# A nanobody against a Dabb family protein

The site on this Dabb family protein from Tenacibaculum maritimum posed a problem of mixed chemistry. Along a helix and its neighboring loops, nonpolar side chains lay among charged residues and exposed backbone. A binder had to cover the greasy patches without stranding polar groups away from water or a hydrogen-bond partner.

Target sequence: MNHELLEGKIRHIVLFKFKESITTSERNEVIKRFTDLRNTTKNGKKYIHSIEYGNQNSKEGVDKDYEIAFLVTFNSLADRDYYVGKPFLTAPGTFDPQHDAFKNFVGPFLDLENANGGVLVFDYVLKY

Starting nanobody (VHH): EVQLVESGGGLVQAGGSLRLSCVASGITLISYYNAWYRQPPGNERDWVATIFNNYTKYADSVKGRFTVSRDNAKNTLYLQMNSLEPEDTATYYCWDGFRRIWGQGTLVTVSS

The predicted pose of the binder on its target:
């Protein structure tokens, strides 16, 4: 099964809530820049297994207004740590500078005035 | 368990300055998604400023007077408050946007 090929990989879930004024064009650019991170490298080699995304469409009313999910899959904890970078890895060459630049790019589009939060992150080791 | 601890509050004359600090307890690092909120006496907690990686944003009432920053080497979040006004009187809280946790607050009193 495809699940057996993925067992042990690291899943990194990111949810965004955008600010009210975001345009469709800006939203699409965030999506493109996030998904383009699949091409980023570590020591000259691509290291991200996959990036998937989708829009929130549950009607249960418990989504906390998050609008979009990204699922990043890594082959190892070390690759996930390299991607996440700051604050855990801060020395040049120890973290992914393309993802760090994405963090700076995306901030202006997020709902950062709300204590519910504009970003939620959840990681797990895939077991099934 | 992670606690955020604010410091640097106190009594200051209008027009004065204070710098607030926030650190995390234990082995936990301050994340890159943080904010400051304030609660004036008898009022609700209001958003003041956010730092998200290197991006900063401010409430209109403090823009140009307050600066949020993070020093990764010291693992400390700061709020520099200049040109303080009596309406800035509040308990100031730091907030971690990923962990959704608050500090216990530090009181700032601005006298006229």
């Amino acid at each position: 099964m495809n699940h057996e090929l993925l067992e042990g990989k690291i899943r990194h879930i990111v949810l965004f809530k955008f600010k009210e004024s975001i345009t469709t064009s800006e939203r699409n650019e965030v999506i493109k820049r996030f998904t383009d991170l699949r091409n980023t490298t570590k020591n000259g080699k691509k290291y991200i297994h996959s990036i998937e995304y989708g829009n929130q469409n549950s009607k249960e009313g418990v989504d906390k207004d998050y609008e979009i999910a990204f699922l990043v899959t890594f082959n190892s904890l070390a690759d996930r740590d390299y991607y996440v970078g700051k604050p855990f890895l801060t020395a040049p060459g120890t973290f992914d500078p393309q993802h760090d630049a994405f963090k700076n790019f995306v901030g202006p589009f997020l709902d950062l005035e709300n204590a519910n939060g504009g970003v939620l992150v959840f990681d797990y080791v895939l077991k099934y | 368990e992670v606690q955020l601890v604010e410091s640097g509050g106190g009594l200051v004359q209008a027009g004065g300055s204070l710098r607030l600090s926030c650190v995390a307890s234990g082995i936990t690092l301050i994340s890159y998604y943080n904010a400051w909120y304030r609660q004036p006496p008898g009022n609700e907690r209001d958003w003041v400023a956010t730092i998200f990686n290197n991006y900063t944003k401010y409430a209109d009432s403090v823009k140009g007077r307050f600066t949020v920053s993070r020093d990764n080497a010291k693992n400390t979040l700061y709020l520099q408050m200049n040109s303080l006004e009596p309406e800035d009187t509040a308990t100031y809280y730091c907030w971690d946007g990923f962990r959704r946790i608050w500090g216990q607050g530090t009181l700032v009193t601005v006298s006229s």

All structures and effects were computed rather than measured, with each outcome resting on how a predicted interface was rated. Numbering is sequential along each chain and follows no antibody scheme. Residues belong to the nanobody unless identified as the target's.

In the starting model, CDR2 lay along the target's helix, CDR1 reached target P87 and F88, and all three CDRs joined the framework around the target stretch from L112 to V119. Each mutant was made from and compared with the working design, the best design up to that point.

## CDR2 along the target helix

F52→L + N53→S ranked far worse than the starting design. F52 had rested against target K103, G107, L110, L112 and V119, while N53 had touched target K103 and hydrogen-bonded to target D100 and N104. The mutant could not be placed reliably, so its contacts were unknown. Leucine may have been too small to fill the space of the ring, but the two mutations were not tested apart.

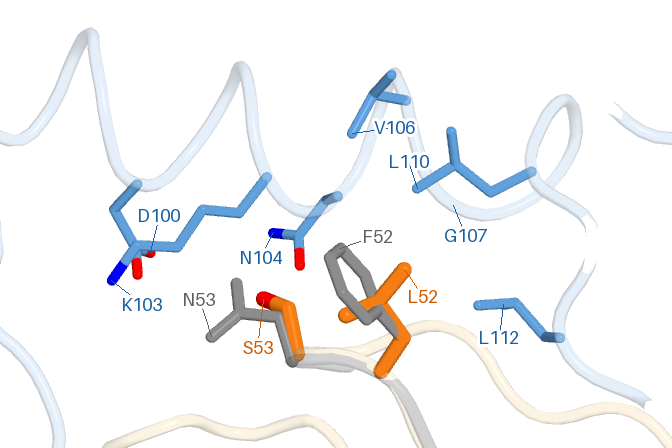
F52→L + N53→S laid onto the earlier pose near target D100, K103, N104 and L112, with old side chains gray, new ones orange and target residues blue. These views use one predicted model apiece and draw its polar contacts as dashes; the text follows the consensus of the predictions, so the two can differ.

N53→K alone was a much poorer predicted binder, with no dependable pose. It replaced a short, neutral amide with a long cation. Target D100 might seem an inviting partner for lysine, but N53 had also lain against target K103, so repulsion between like charges may have outweighed that attraction.

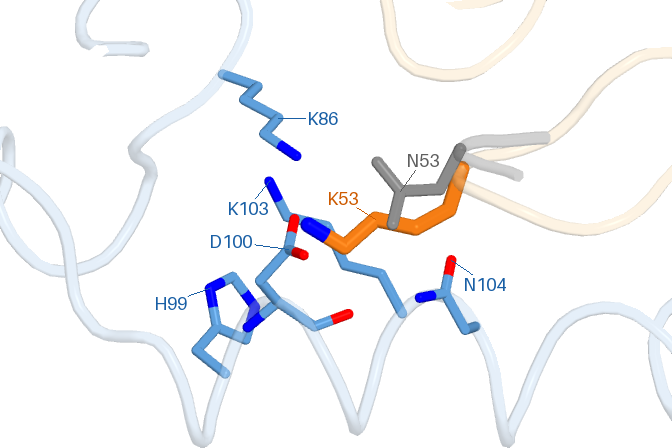
N53→K superimposed on the earlier pose, with target K86, D100, K103 and N104.

Y33→L + N53→F came out far behind in the prediction. Y33, in CDR1, had covered target L112, G117 and V119 and hydrogen-bonded to the backbone of target G118. Neither new side chain could form hydrogen bonds, and leucine also lacked tyrosine's reach. The binding mode became uncertain, and the loss could not be assigned to either mutation.

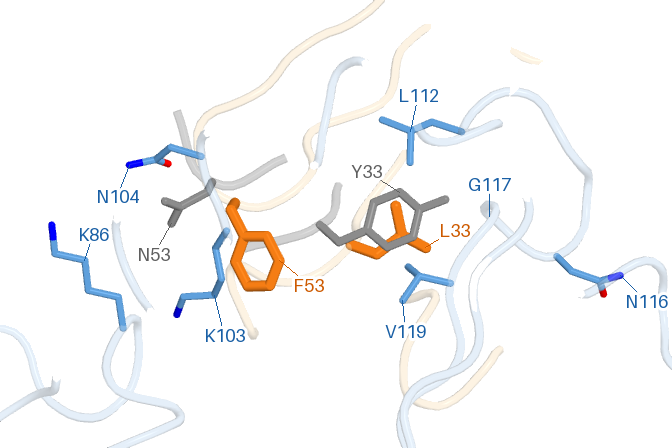
Y33→L + N53→F with target K103, N104, L112, G117 and V119.

N53→R scored far below the working design. Arginine is a capable hydrogen-bond donor, yet no trustworthy arrangement emerged to replace the bonds from N53 to target D100 and N104. Together with the lysine result, this suggested that a long, positive side chain was poorly suited to a place beside target K103.

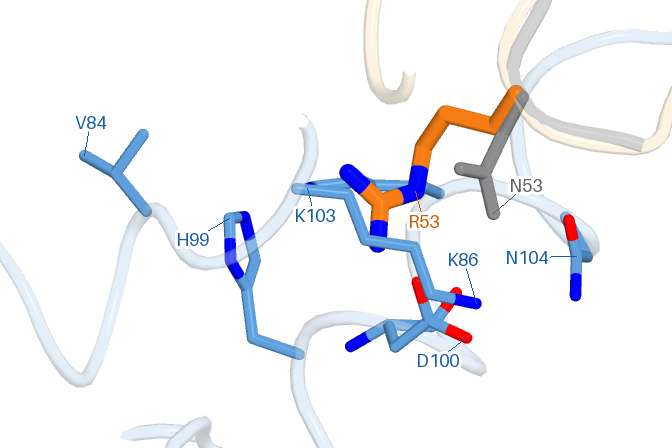
N53→R overlaid on the earlier pose, among target K86, D100, K103 and N104.

With N54→L + Y55→L, the nanobody was predicted to bind much more weakly. N54 had touched target N104 and hydrogen-bonded to it through its own backbone, while Y55 had lain over target G107, P108 and L112. Glycine and proline offer a shallow surface that a flat ring may cover better than a branched leucine. With both residues changed and the pose unresolved, that explanation remained tentative.

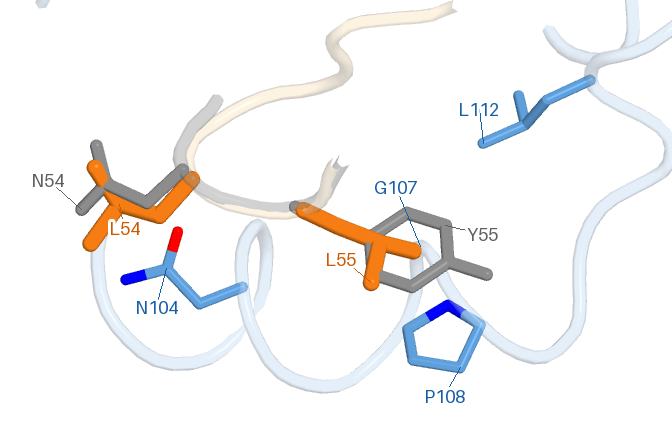
N54→L + Y55→L placed on the earlier pose, beside target N104, G107, P108 and L112.

## CDR1 and the target loops

L29→M + Y33→H ranked much worse. L29 had leaned on target P87 and F88, whereas methionine only grazed target P87. H33 still met target L112 and G117 but lost the contact with target V119 and the hydrogen bond to target G118, plausibly because histidine is shorter than tyrosine. The framework loosened too, as Y37 no longer packed against target A115, nor CDR2's K57 against target E113.

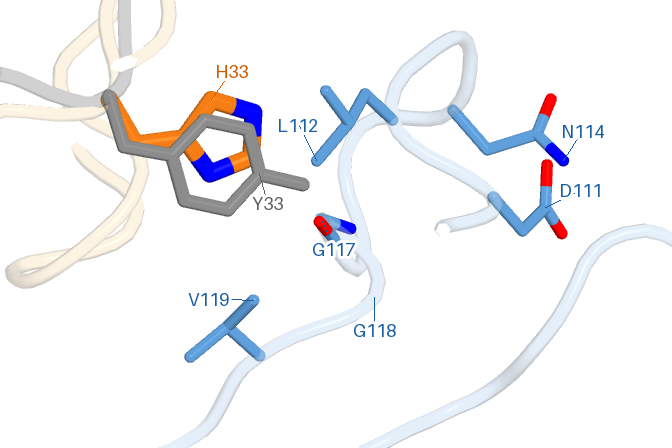
Y33→H with target L112, G117, G118 and V119.

S31→G + Y32→H made a far poorer predicted binder. S31 had only brushed target P87, and Y32 had rested on target K103. The mutant's placement was too uncertain to interpret. Glycine could have made CDR1 more flexible, and histidine offered less ring surface to the lysine's hydrocarbon stem, so either might have contributed.

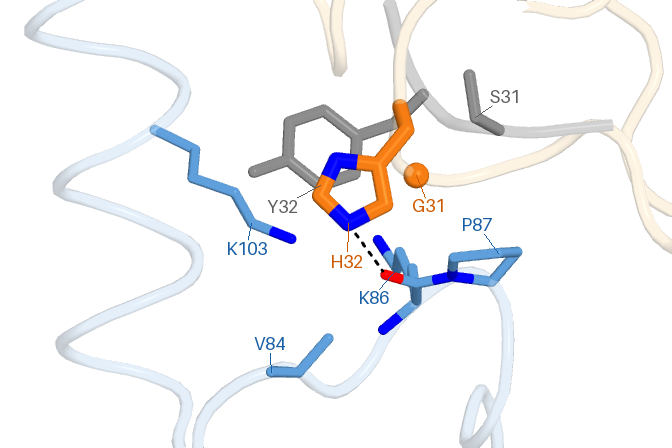
S31→G + Y32→H near target V84, K86, P87 and K103.

## CDR2 and its neighbors in CDR1 and CDR3

N53→K + F98→D fell far behind in the prediction. F98, in CDR3, had covered target V119 and V121, nonpolar neighbors that would do little to stabilize a carboxylate. No reliable pose was found, but N53→K had produced that result alone, so the mutant revealed little about position 98.

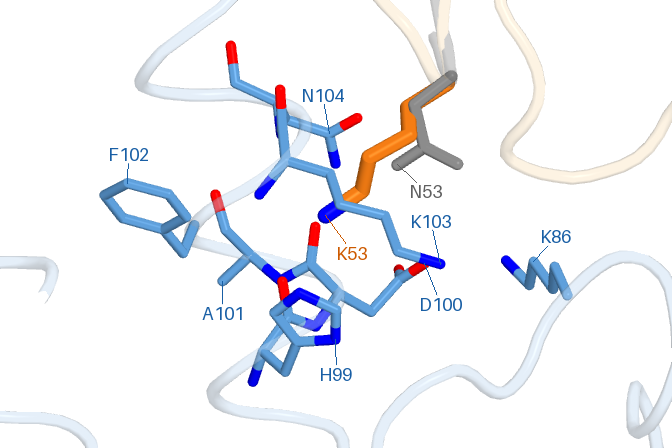
N53→K set onto the earlier pose, with target H99, D100, K103 and N104.

N53→Y ranked better and became the working design. Tyrosine gave up the hydrogen bonds to target D100 and N104 while staying against target K103. Around it, Y32 shifted from target K103 to target K86 and P87, and F52 gained target V106, although Y33 lost target V119 and F98 lost target V121.

The asparagine's hydrogen bonds were therefore dispensable in the model. A neutral ring lying along the lysine's stem, together with the nearby repacking, was a plausible source of the gain. The earlier phenylalanine did not contradict this, since it had been accompanied by Y33→L.

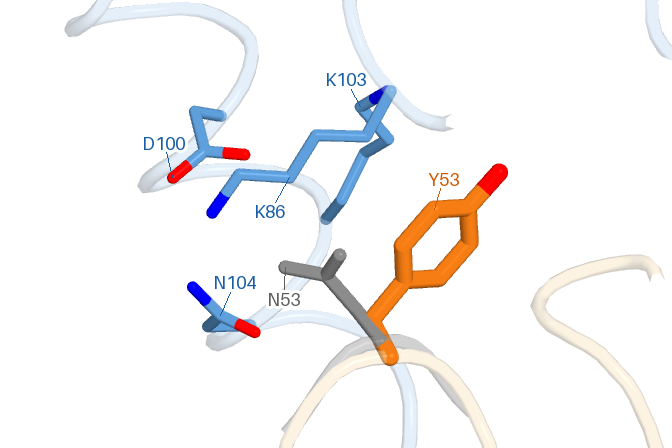
N53→Y beside target K86, D100, K103 and N104.

Y33→E + Y55→N scored far below the new working design. It removed the ring over target L112 and G117 as well as the ring over target G107, P108 and L112, and the prediction settled on no convincing complex. Charged or small polar side chains were probably poor cover for this largely nonpolar surface.

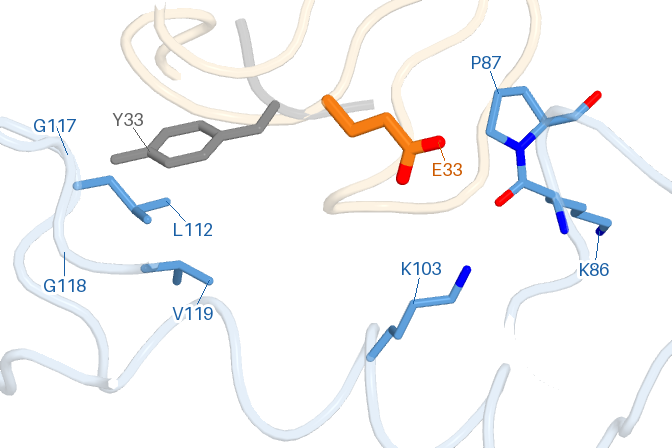
Y33→E with target L112, G117, G118 and V119.

Y55→N on its own was predicted to bind far more weakly. Asparagine kept the contact with target P108 and formed a hydrogen bond to the backbone of target N104, but it no longer reached target G107 or L112. F52 also lost target V106. The new hydrogen bond apparently could not repay the loss of aromatic packing.

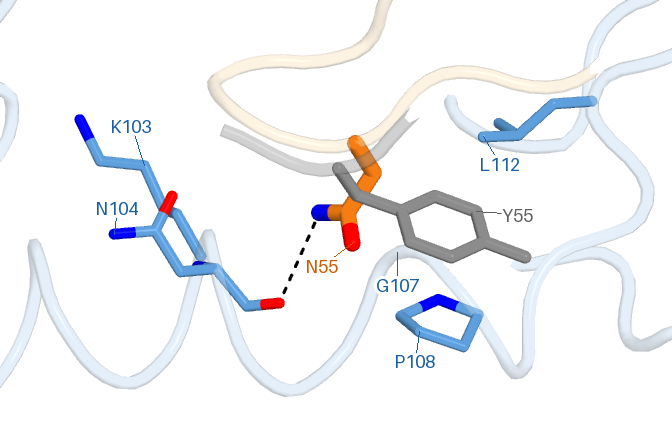
Y55→N near target N104, G107, P108 and L112.

Y53→D + R100→F ranked far worse. Y53 had lain against target K103, and R100 in CDR3 had hydrogen-bonded to target Y66 and to the backbone of target N116 and V119. A phenyl ring cannot supply those bonds, and aspartate offers little packing surface. Without a credible pose, there was no evidence that aspartate paired with the lysine, and either mutation could have caused the decline.

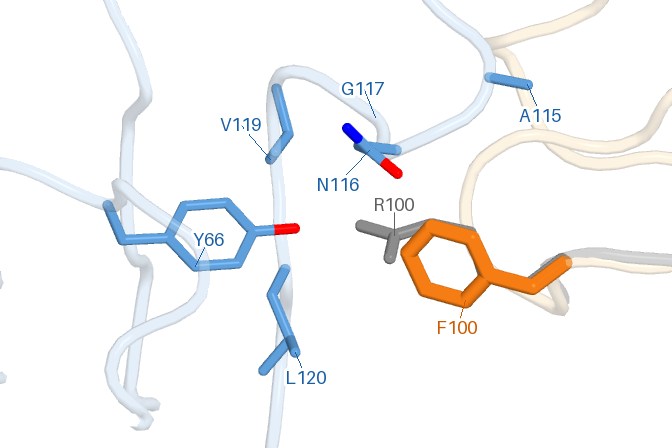
R100→F laid over the earlier pose, with target Y66, N116 and V119.

L29→P + Y55→F came out ahead in the prediction, and both mutations were carried forward alongside Y53. In the preceding working design L29 had contacted target P87 alone, whereas proline reached target F88 as well. F55 kept tyrosine's contacts with target G107, P108 and L112, so that packing did not need the hydroxyl. Elsewhere, framework W47 gained a hydrogen bond to the backbone of target L112, and Y53 settled against target N104. Proline may have steadied CDR1, but neither mutation could be credited separately.

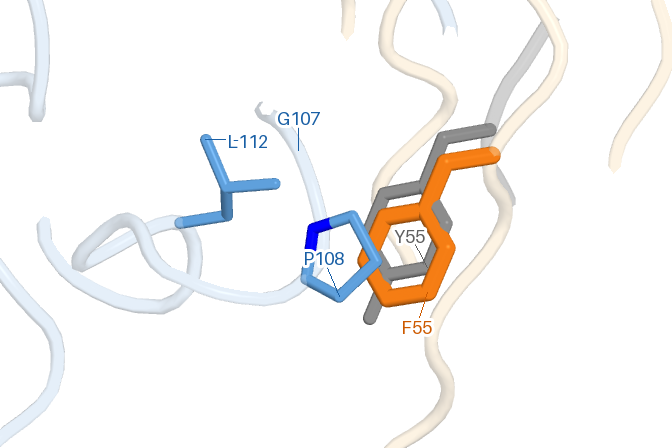
Y55→F against target G107, P108 and L112.

## Around the aromatic face of CDR1 and CDR2

Y33→N + R99→Q was a much poorer predicted binder than this working design. N33 made only glancing contact with target L112, losing tyrosine's packing against target G117 and its hydrogen bond to target G118. Neither residue at position 99 engaged the target consistently, and F98 regained target V121. The contacts pointed to the missing ring as the likelier cause, though an indirect effect of removing the arginine's charge remained possible.

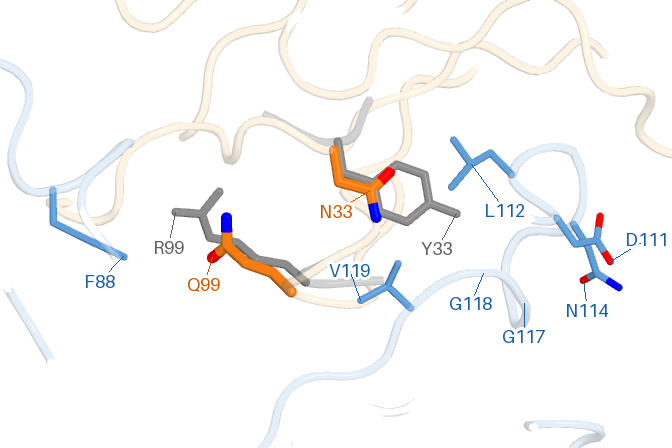
Y33→N + R99→Q with target L112, G117, G118 and V119.

Y32→R scored far below the working design. Y32 had been lying against target K86 and P87, and the mutant had no well-defined position on the target. Arginine would have brought a positive charge near a target lysine, as it did at position 53, so both repulsion and loss of the ring were reasonable explanations.

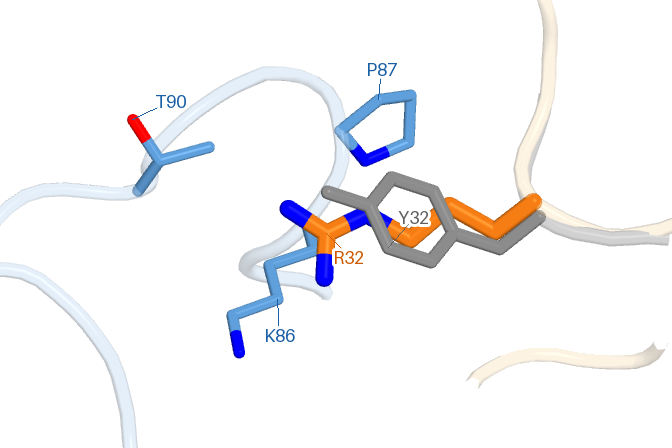
Y32→R superimposed on the earlier pose, near target K86, P87 and T90.

I30→D + F55→Y ranked much worse, leaving the working design unchanged. Position 30 skimmed target P87 before and after, and tyrosine met target G107, P108 and L112 just as phenylalanine had. These local contacts did not explain the size of the drop. Farther away, W47 lost its hydrogen bond to target L112, and Y53 parted from target N104. Earlier working designs had tolerated Y55, which cast some suspicion on the aspartate without isolating it.

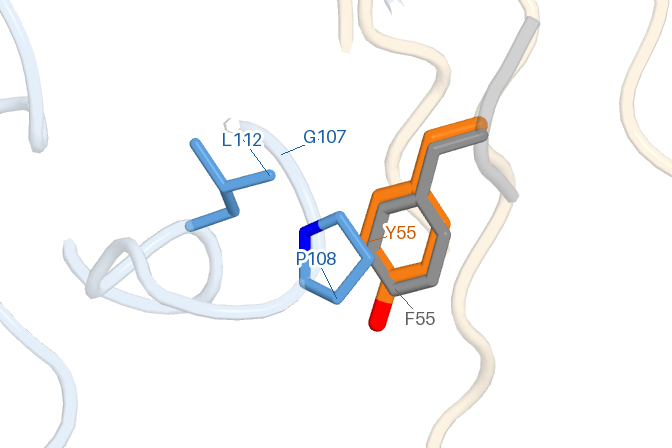
F55→Y beside target G107, P108 and L112.

## The whole interface

The best design overall carried L29→P + N53→Y + Y55→F. It ranked far better than the starting nanobody, and its interface was predicted with confidence.

Final sequence: EVQLVESGGGLVQAGGSLRLSCVASGITPISYYNAWYRQPPGNERDWVATIFYNFTKYADSVKGRFTVSRDNAKNTLYLQMNSLEPEDTATYYCWDGFRRIWGQGTLVTVSS

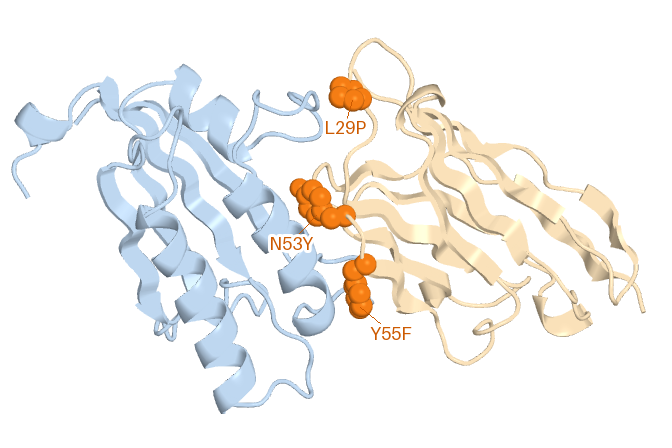
The final complex, with the target pale blue, the nanobody pale orange and the side chains that differ from the start as orange spheres.

The predictions favored neutral aromatic side chains over the target's helix and adjoining loops. In CDR2, that meant F52 on the nonpolar patch of target V106, L110, L112 and V119, tyrosine at 53 against target K103 and N104, and a ring at 55 over target G107, P108 and L112, with phenylalanine there in the best design. In CDR1, that design had P29 at target P87 and F88, Y32 at target K86 and P87, and Y33 both covering target L112 and G117 and bonding to the backbone of target G118. Every mutant lacking Y33 ranked far worse, although each carried a second mutation.

The favored model also retained polar partners for the target's exposed backbone: Y37 for target A115, W47 and T50 for target L112, and R100 for target N116 and V119. K57 formed a salt bridge with target E113, while W95 and W102 covered target A115 and F98 covered target V119. None of these positions was tested alone, so their roles rested mainly on the modelled contacts.

The predictions argued most directly against positive side chains at 32 and 53, next to the target's lysines, and against exchanging the ring at 55 for a small polar group, even one that made a new hydrogen bond.